A binder for the DUF4314 domain-containing protein from Bacillota faces a chemically mixed site. Aromatic and aliphatic side chains lie among aspartates, small hydroxyl groups and exposed loop backbone, and covering the nonpolar surface risks stripping water from polar groups that then need new partners.

The target sequence is: MKQIHPGMLKQLRDYYKPGTRVMLVRMDDPYSKLQPGDSGTVSFIDDTGTVFVNWDSGSSLGVVFGIDEIRKIEE

The starting design, an 84-residue minibinder, is: MLKEIIRELLSQYKNFEEEKDGTFVIRKGKNELRFFVDKEGYVQARIYRPGYDRPRRQAIAKKSVEEIKEEVKQIVEAFLEEPQ

Folding the sequences together gives this model.
């Protein structure tokens, strides 16, 4: 498991709080059924910096900062 | 207690192993499915495949034990159905 700088982890947790609505921009996983534009709700961020999302489609797939890309959805 | 419940569930699958750090492993060919309970109490899953640099990462939201067990079963069964 790759390590994340503690300051970056804090920034991610401050930015993607549980309950934050997000949209998928890019996912680099050939087995994922998620597509760009899919929306979800942030569940939590673990100590590796992976952002776990409860996707509206039912997936629990995590987003790896720096590899995959999500963005916040404003209401 | 959650870890013990997951161990009992996973021990019913072929090729189940438990590593010394408490990680549960199910293998299918060269692919590995790993489960662990993290320090915050989330059940996390990792799927490793040869030729891919990153594992597929999933985590189960906090919910009832029965709902967690069902989601663990669904993850295992999807893993076992993947092509090798």
């Amino acid at each position: 498991m790759k390590q994340i700088h503690p300051g970056m982890l804090k920034q991610l947790r401050d930015y993607y709080k549980p309950g934050t609505r997000v949209m998928l921009v890019r996912m680099d996983d050939p087995y994922s059924k998620l597509q760009p534009g899919d929306s979800g709700t942030v569940s939590f961020i673990d100590d590796t910096g992976t952002v776990f999302v409860n996707w509206d489609s039912g997936s629990s797939l995590g987003v790896v900062f720096g590899i995959d890309e999500i963005r916040k959805i404003e209401e | 207690m959650l870890k013990e419940i997951i161990r009992e569930l996973l021990s019913q699958y072929k090729n189940f192993e438990e590593e010394k750090d408490g990680t549960f492993v199910i293998r299918k060919g060269k692919n590995e499915l790993r489960f662990f309970v993290d320090k915050e109490g989330y059940v996390q899953a990792r799927i490793y495949r040869p030729g891919y640099d990153r594992p597929r990462r999933q985590a189960i939201a906090k919910k009832s034990v029965e709902e967690i067990k069902e989601e663990v079963k669904q993850i295992v069964e999807a893993f076992l159905e993947e092509p090798q």

All structures and outcomes here come from computational prediction, and none from measurement. Each round makes one or more replacements in the parent, the best design up to that point.

In round 1, Q58H moves modelled binding upward relative to the starting design. On binder strand 5, glutamine hydrogen-bonds to target S60 and rests against S60 and L61. Histidine preserves these contacts and adds a hydrogen bond to the L61 backbone, a plausible source of the gain, although nearby salt bridges also rearrange. Q58H is carried forward.

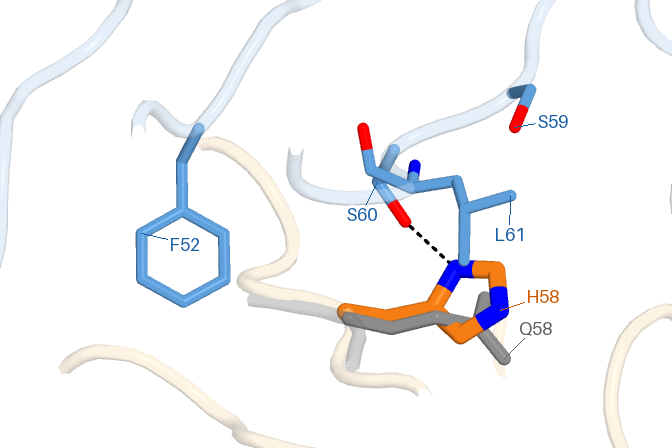
Q58H is shown with the old side chain in gray, the new one in orange, and target F52, S59, S60 and L61 in blue. Dashes in these pictures mark polar contacts in a single prediction; the description keeps to bonds found in a majority of the models.

In round 2, the R57P variant shows poorer predicted binding than the parent. This strand 5 arginine pairs with target D46, contacts T48 and F52, and forms a backbone hydrogen bond with G62. The variant cannot be placed reliably on the target, so its contacts are unknown, and it is set aside.

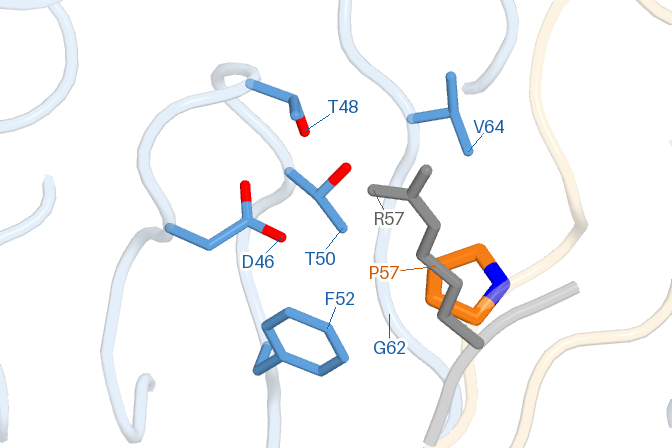
R57P is shown with target D46, T48, F52 and G62.

Round 3 combines H58M and A59V, yielding a binder expected to grip less firmly than the parent. On strand 5, H58 hydrogen-bonds to target S60 and L61, while binder A59 sits against target F44 and F52. Methionine cannot reproduce the histidine's polar bonds, and valine may crowd the rings, but without a dependable model of the complex neither explanation can be checked. The parent stands.

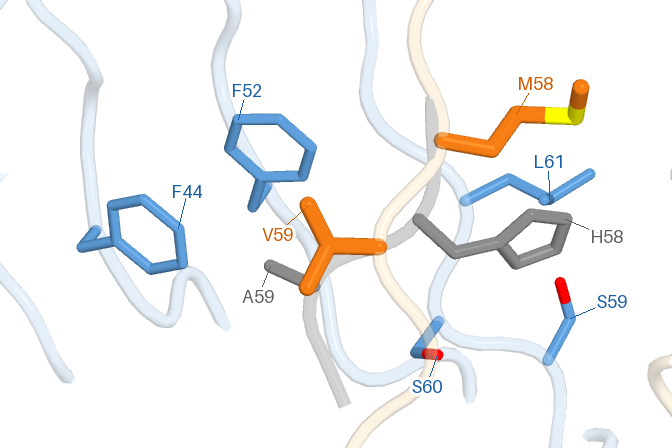
H58M and A59V appear beside target F44, F52, S60 and L61.

In round 4, Y42N is predicted to enhance affinity. The strand 4 tyrosine lies against target F44, which asparagine only grazes, so the local change hardly explains the gain. The benefit may be indirect, as binder K63 now reaches the backbone of target G58 and binder E71 meets target S59 and S60. Y42N joins the parent.

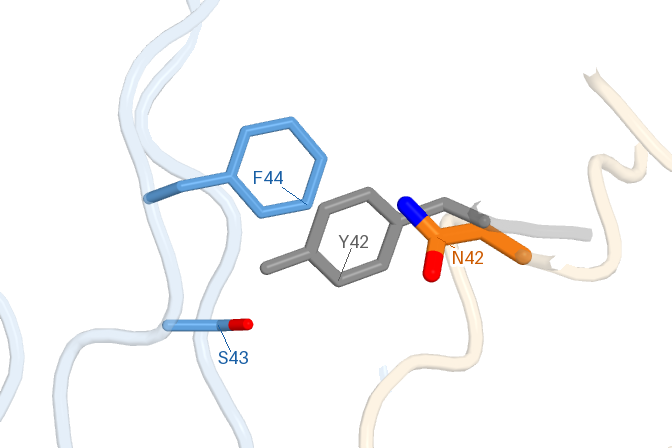
Y42N is shown with target S43 and F44.

In round 5, R56E with E82D renders the modelled binder less sticky toward the target. On strand 5, R56 forms salt bridges with target D29 and D68, whereas glutamate keeps only a contact with L61. Shortening binder loop residue 82 loses target Y31, and the binder shifts position. Charge reversal beside two aspartates is a likely cost, though the replacements are not separated, and neither is kept.

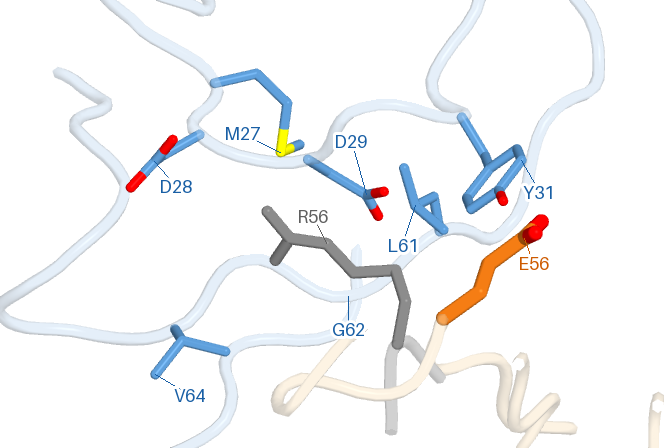
R56E appears among target M27, D28, D29 and L61.

In round 6, Q44R with Y52R moves computed binding sharply upward. Neither original residue holds a steady target contact in the parent. Binder R44, on strand 4, now pairs with target D46 and leans on F52, while binder R52, in a loop, engages both the carboxylate and the backbone of target D28. Each supplies positive charge to an acidic site, so either or both may be responsible. Both are retained.

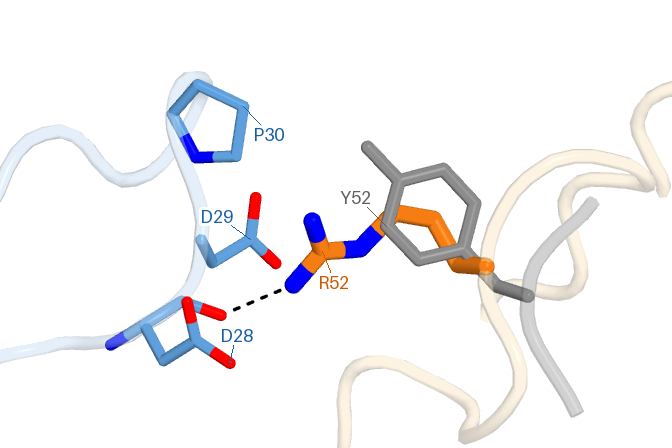
Y52R is shown with target D28, D29 and P30.

Round 7 returns to R57P, and the variant shows far poorer predicted binding. Proline keeps the backbone bond to target G62 and touches F52 and V64, but gives up the arginine's hydrogen bond to T48. Binder H58, K63 and E71 also lose contacts along target G58 to L61, suggesting a disturbance beyond the replaced residue. The parent is unchanged.

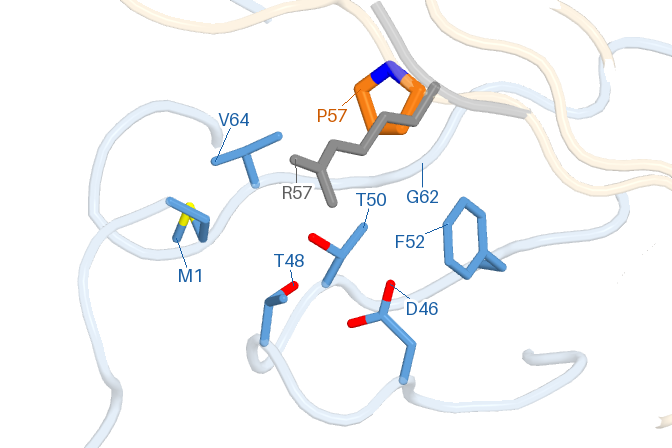
R57P appears beside target T48, F52, G62 and V64.

Round 8 introduces R54I, R56A and H58Y, yielding a binder modelled to grip far less firmly. Isoleucine in the binder loop trades polar bonds to target D28 and D68 for purely nonpolar contact, alanine loses the salt bridge to target D29, and tyrosine covers target S60 and L61 without hydrogen-bonding to either. The combined loss of polar partners probably matters, but no single replacement can be blamed. All are discarded.

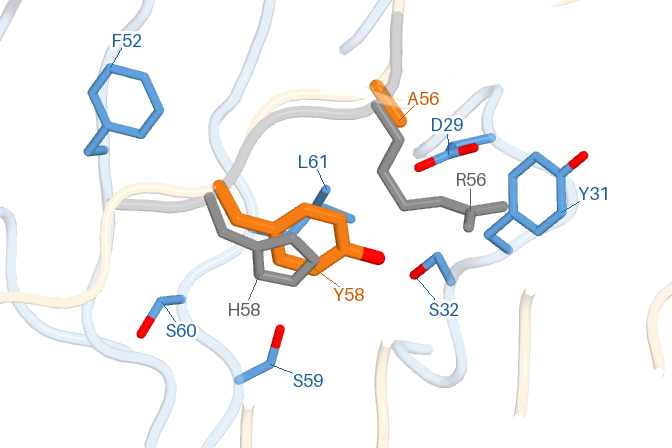
H58Y and R56A are shown with target D29, Y31, S60 and L61.

In round 9, the prediction classes F36W as affinity-enhancing. Neither ring at this strand 3 position makes steady contact with the target, and the only addition is binder R57 settling against target T50. The larger ring might adjust the binder's own packing, but the contacts leave the gain largely unexplained. F36W is carried forward.

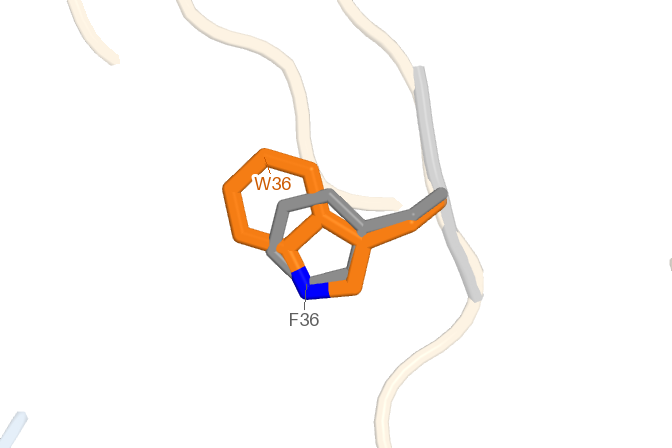
F36W is shown with no target residue near enough to draw.

In round 10, R57P renders this newer parent much less sticky in the model. Arginine's hydrogen bonds to target T48 and T50 disappear, while proline lies against T50, F52 and V64 and retains the G62 backbone bond. Binder K63 again releases target G58. The nonpolar contacts apparently fail to repay these losses here, and arginine stays.

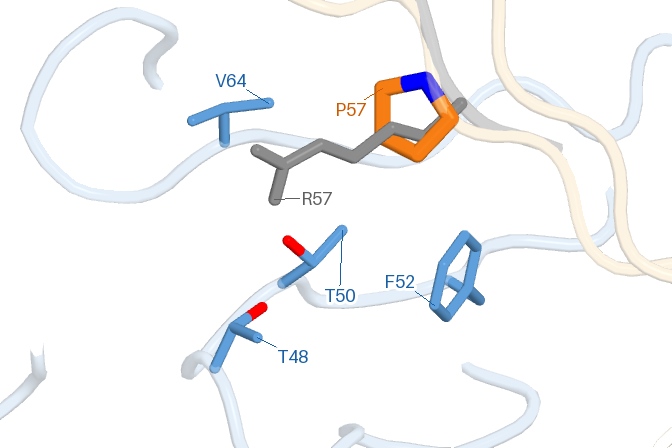
R57P is shown with target T48, T50, F52 and V64.

In round 11, R54Q, R57P and E71K together move predicted binding upward. Binder Q54 loses the arginine's bonds to target D28 and D68 but still touches I67, and proline fits against target T50, F52, G62 and V64. On helix 2, K71 bonds to the backbone of target G58, where the glutamate had engaged S60. Lysine may thus make up for the G58 bond that binder K63 loses, although no variant isolates this effect. All three are kept, and the value of proline evidently depends on its surroundings.

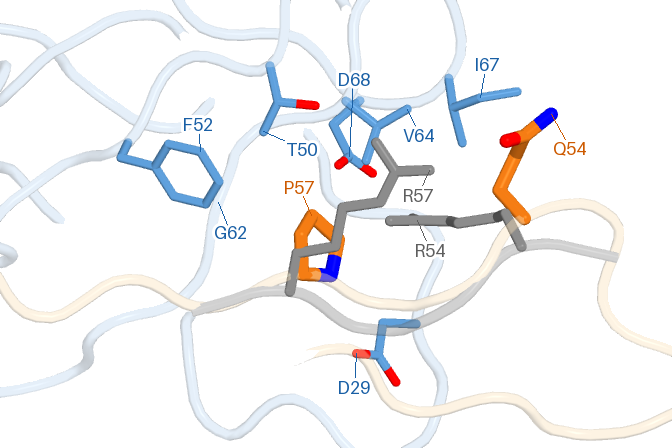
R57P and R54Q appear with target T50, F52, G62, V64, I67 and D68.

In round 12, the P83L variant shows much poorer computed binding. This loop proline near the binder's C terminus rests on target Y31, and leucine makes no lasting contact. Binder R49 and R56 also lose bonds to target D29 and D28, respectively, so the rigid ring may help organize this edge of the interface. P83 remains.

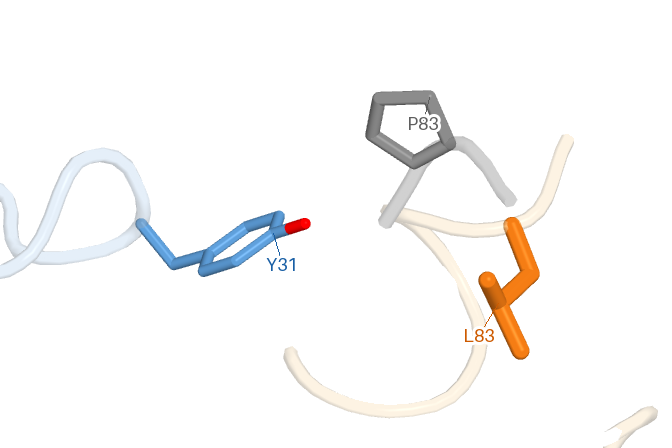
P83L is shown beside target Y31.

In round 13, A59E yields a binder expected to hold the target far less firmly. Alanine tucks against target F44 and F52 while its backbone bonds to S60. No trustworthy arrangement emerges for glutamate, but a longer, charged side chain presumably suits this aromatic patch badly. The parent is retained.

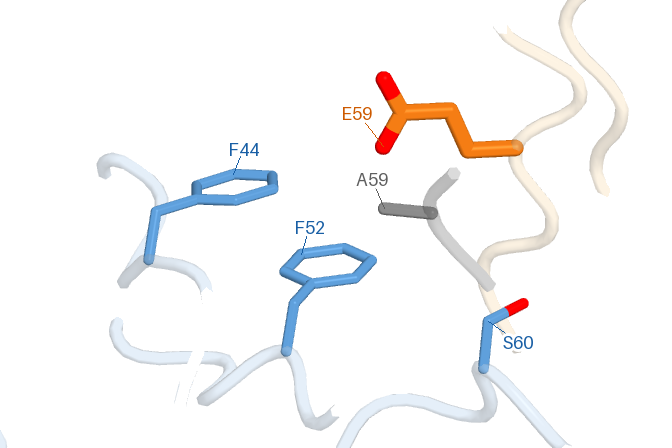
A59E appears with target F44, F52 and S60.

In round 14, the combination of K63T, K71Q and E82R is predicted to reduce affinity greatly. In the parent, loop residue K63 only brushes target N54, binder K71 bonds to target G58, and binder E82 lies against target Y31. The variant's placement is too uncertain to trace the loss to any one replacement, and none is adopted.

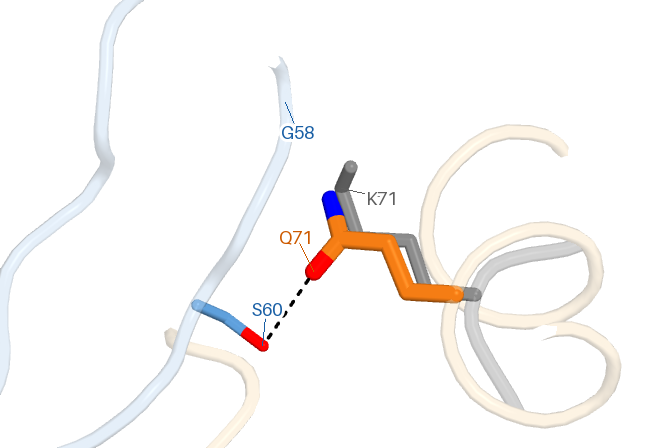
K71Q is shown with target G58 and S60.

In round 15, P57Q leaves the modelled binder less sticky than the parent. Glutamine hydrogen-bonds to target T50 and keeps both the F52 contact and the G62 backbone bond, but lacks proline's close fit against T50, G62 and V64. In this background, that fit seems worth more than the added hydrogen bond, and proline stays.

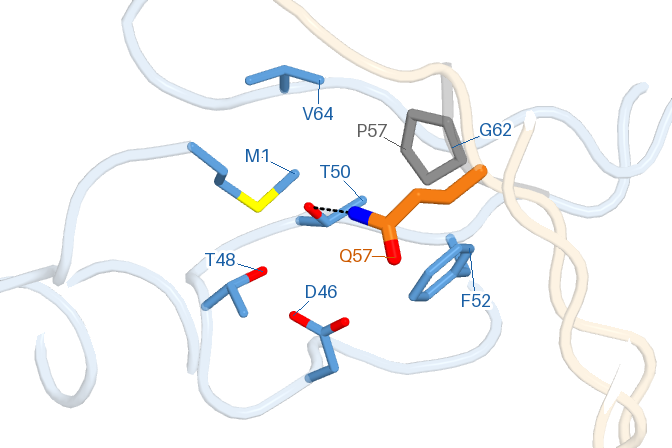
P57Q appears among target T50, F52, G62 and V64.

In round 16, E82Q moves predicted binding sharply downward. Both side chains rest on target Y31, and the only contact lost is between binder R52 and target P30. So small a difference does not explain so large a drop. The parent keeps E82.

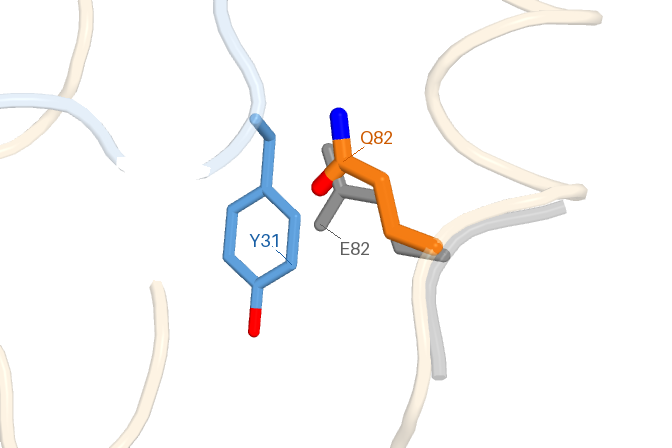
E82Q is shown beside target Y31.

In round 17, the Q54T variant shows essentially unchanged binding in the model. Glutamine touches target I67, and threonine touches V64 instead, apparently an even exchange of modest nonpolar contacts. The parent stands.

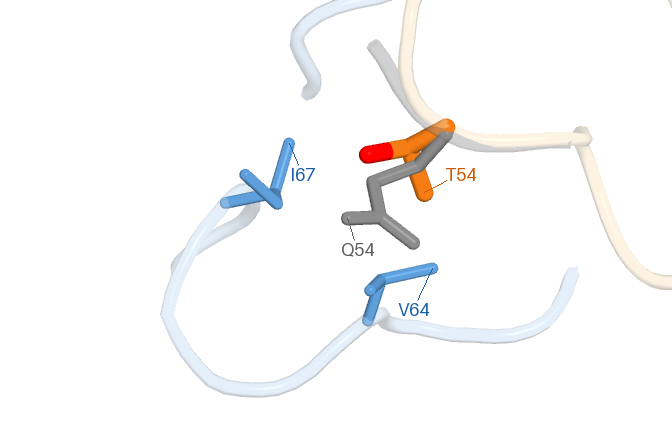
Q54T appears with target V64 and I67.

In round 18, A61N yields a binder predicted to grip about as firmly as the parent. The loop alanine contacts target F44, whereas asparagine hydrogen-bonds to target S43. The two interactions seem to balance, and the replacement is not adopted.

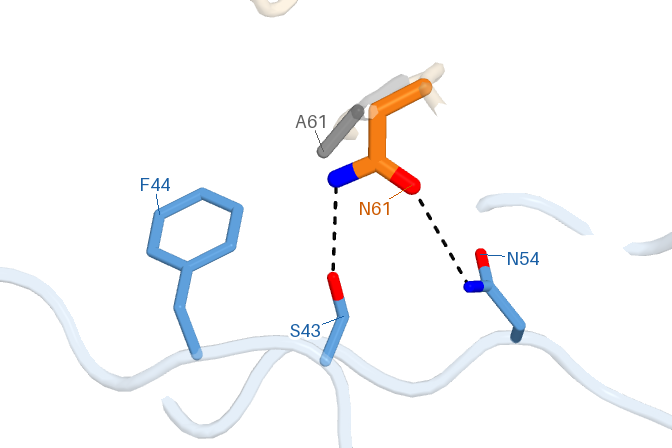
A61N is shown with target S43, F44 and N54.

The best design overall is that of round 11, carrying F36W, Y42N, Q44R, Y52R, R54Q, R57P, Q58H and E71K. Its interface is modelled with confidence, and its predicted binding is far better than that of the starting design.

Its sequence is: MLKEIIRELLSQYKNFEEEKDGTFVIRKGKNELRFWVDKEGNVRARIYRPGRDQPRPHAIAKKSVEEIKEKVKQIVEAFLEEPQ

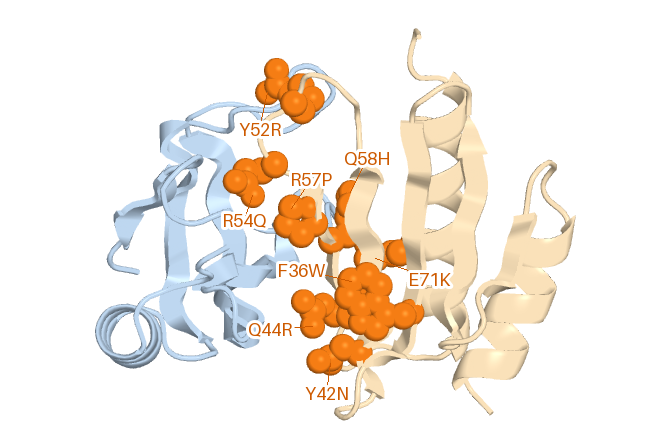
The whole final complex shows the target in pale blue and the binder in pale orange, with side chains that differ from the start as orange spheres.

Against this target, the predictions favor an interface built on binder strand 5, whose residues 57 and 59 form backbone hydrogen bonds with target G62 and S60. Of the side chains tried, a small alanine at 59 does best against target F44 and F52, and a hydrogen-bonding histidine at 58 does best beside target S60. Around this strand they favor arginines facing the aspartates: binder R44 at target D46, R49 at D29, R52 at D28, and R56 at D29 and D68. At the edge, they favor keeping binder E82 and P83 against target Y31.

Proline at binder position 57 is favored only in the company of Q54 and K71, having fared worse whenever introduced alone. Binder N42 and W36 seem to help indirectly, while positions 54 and 61 tolerate the small polar alternatives tried. The predictions argue against added bulk or charge at 59, loss of the arginine at 56, loss of hydrogen bonding at 58, and changes at 82 or 83, although the evidence against replacing R56 and H58 comes only from combined replacements.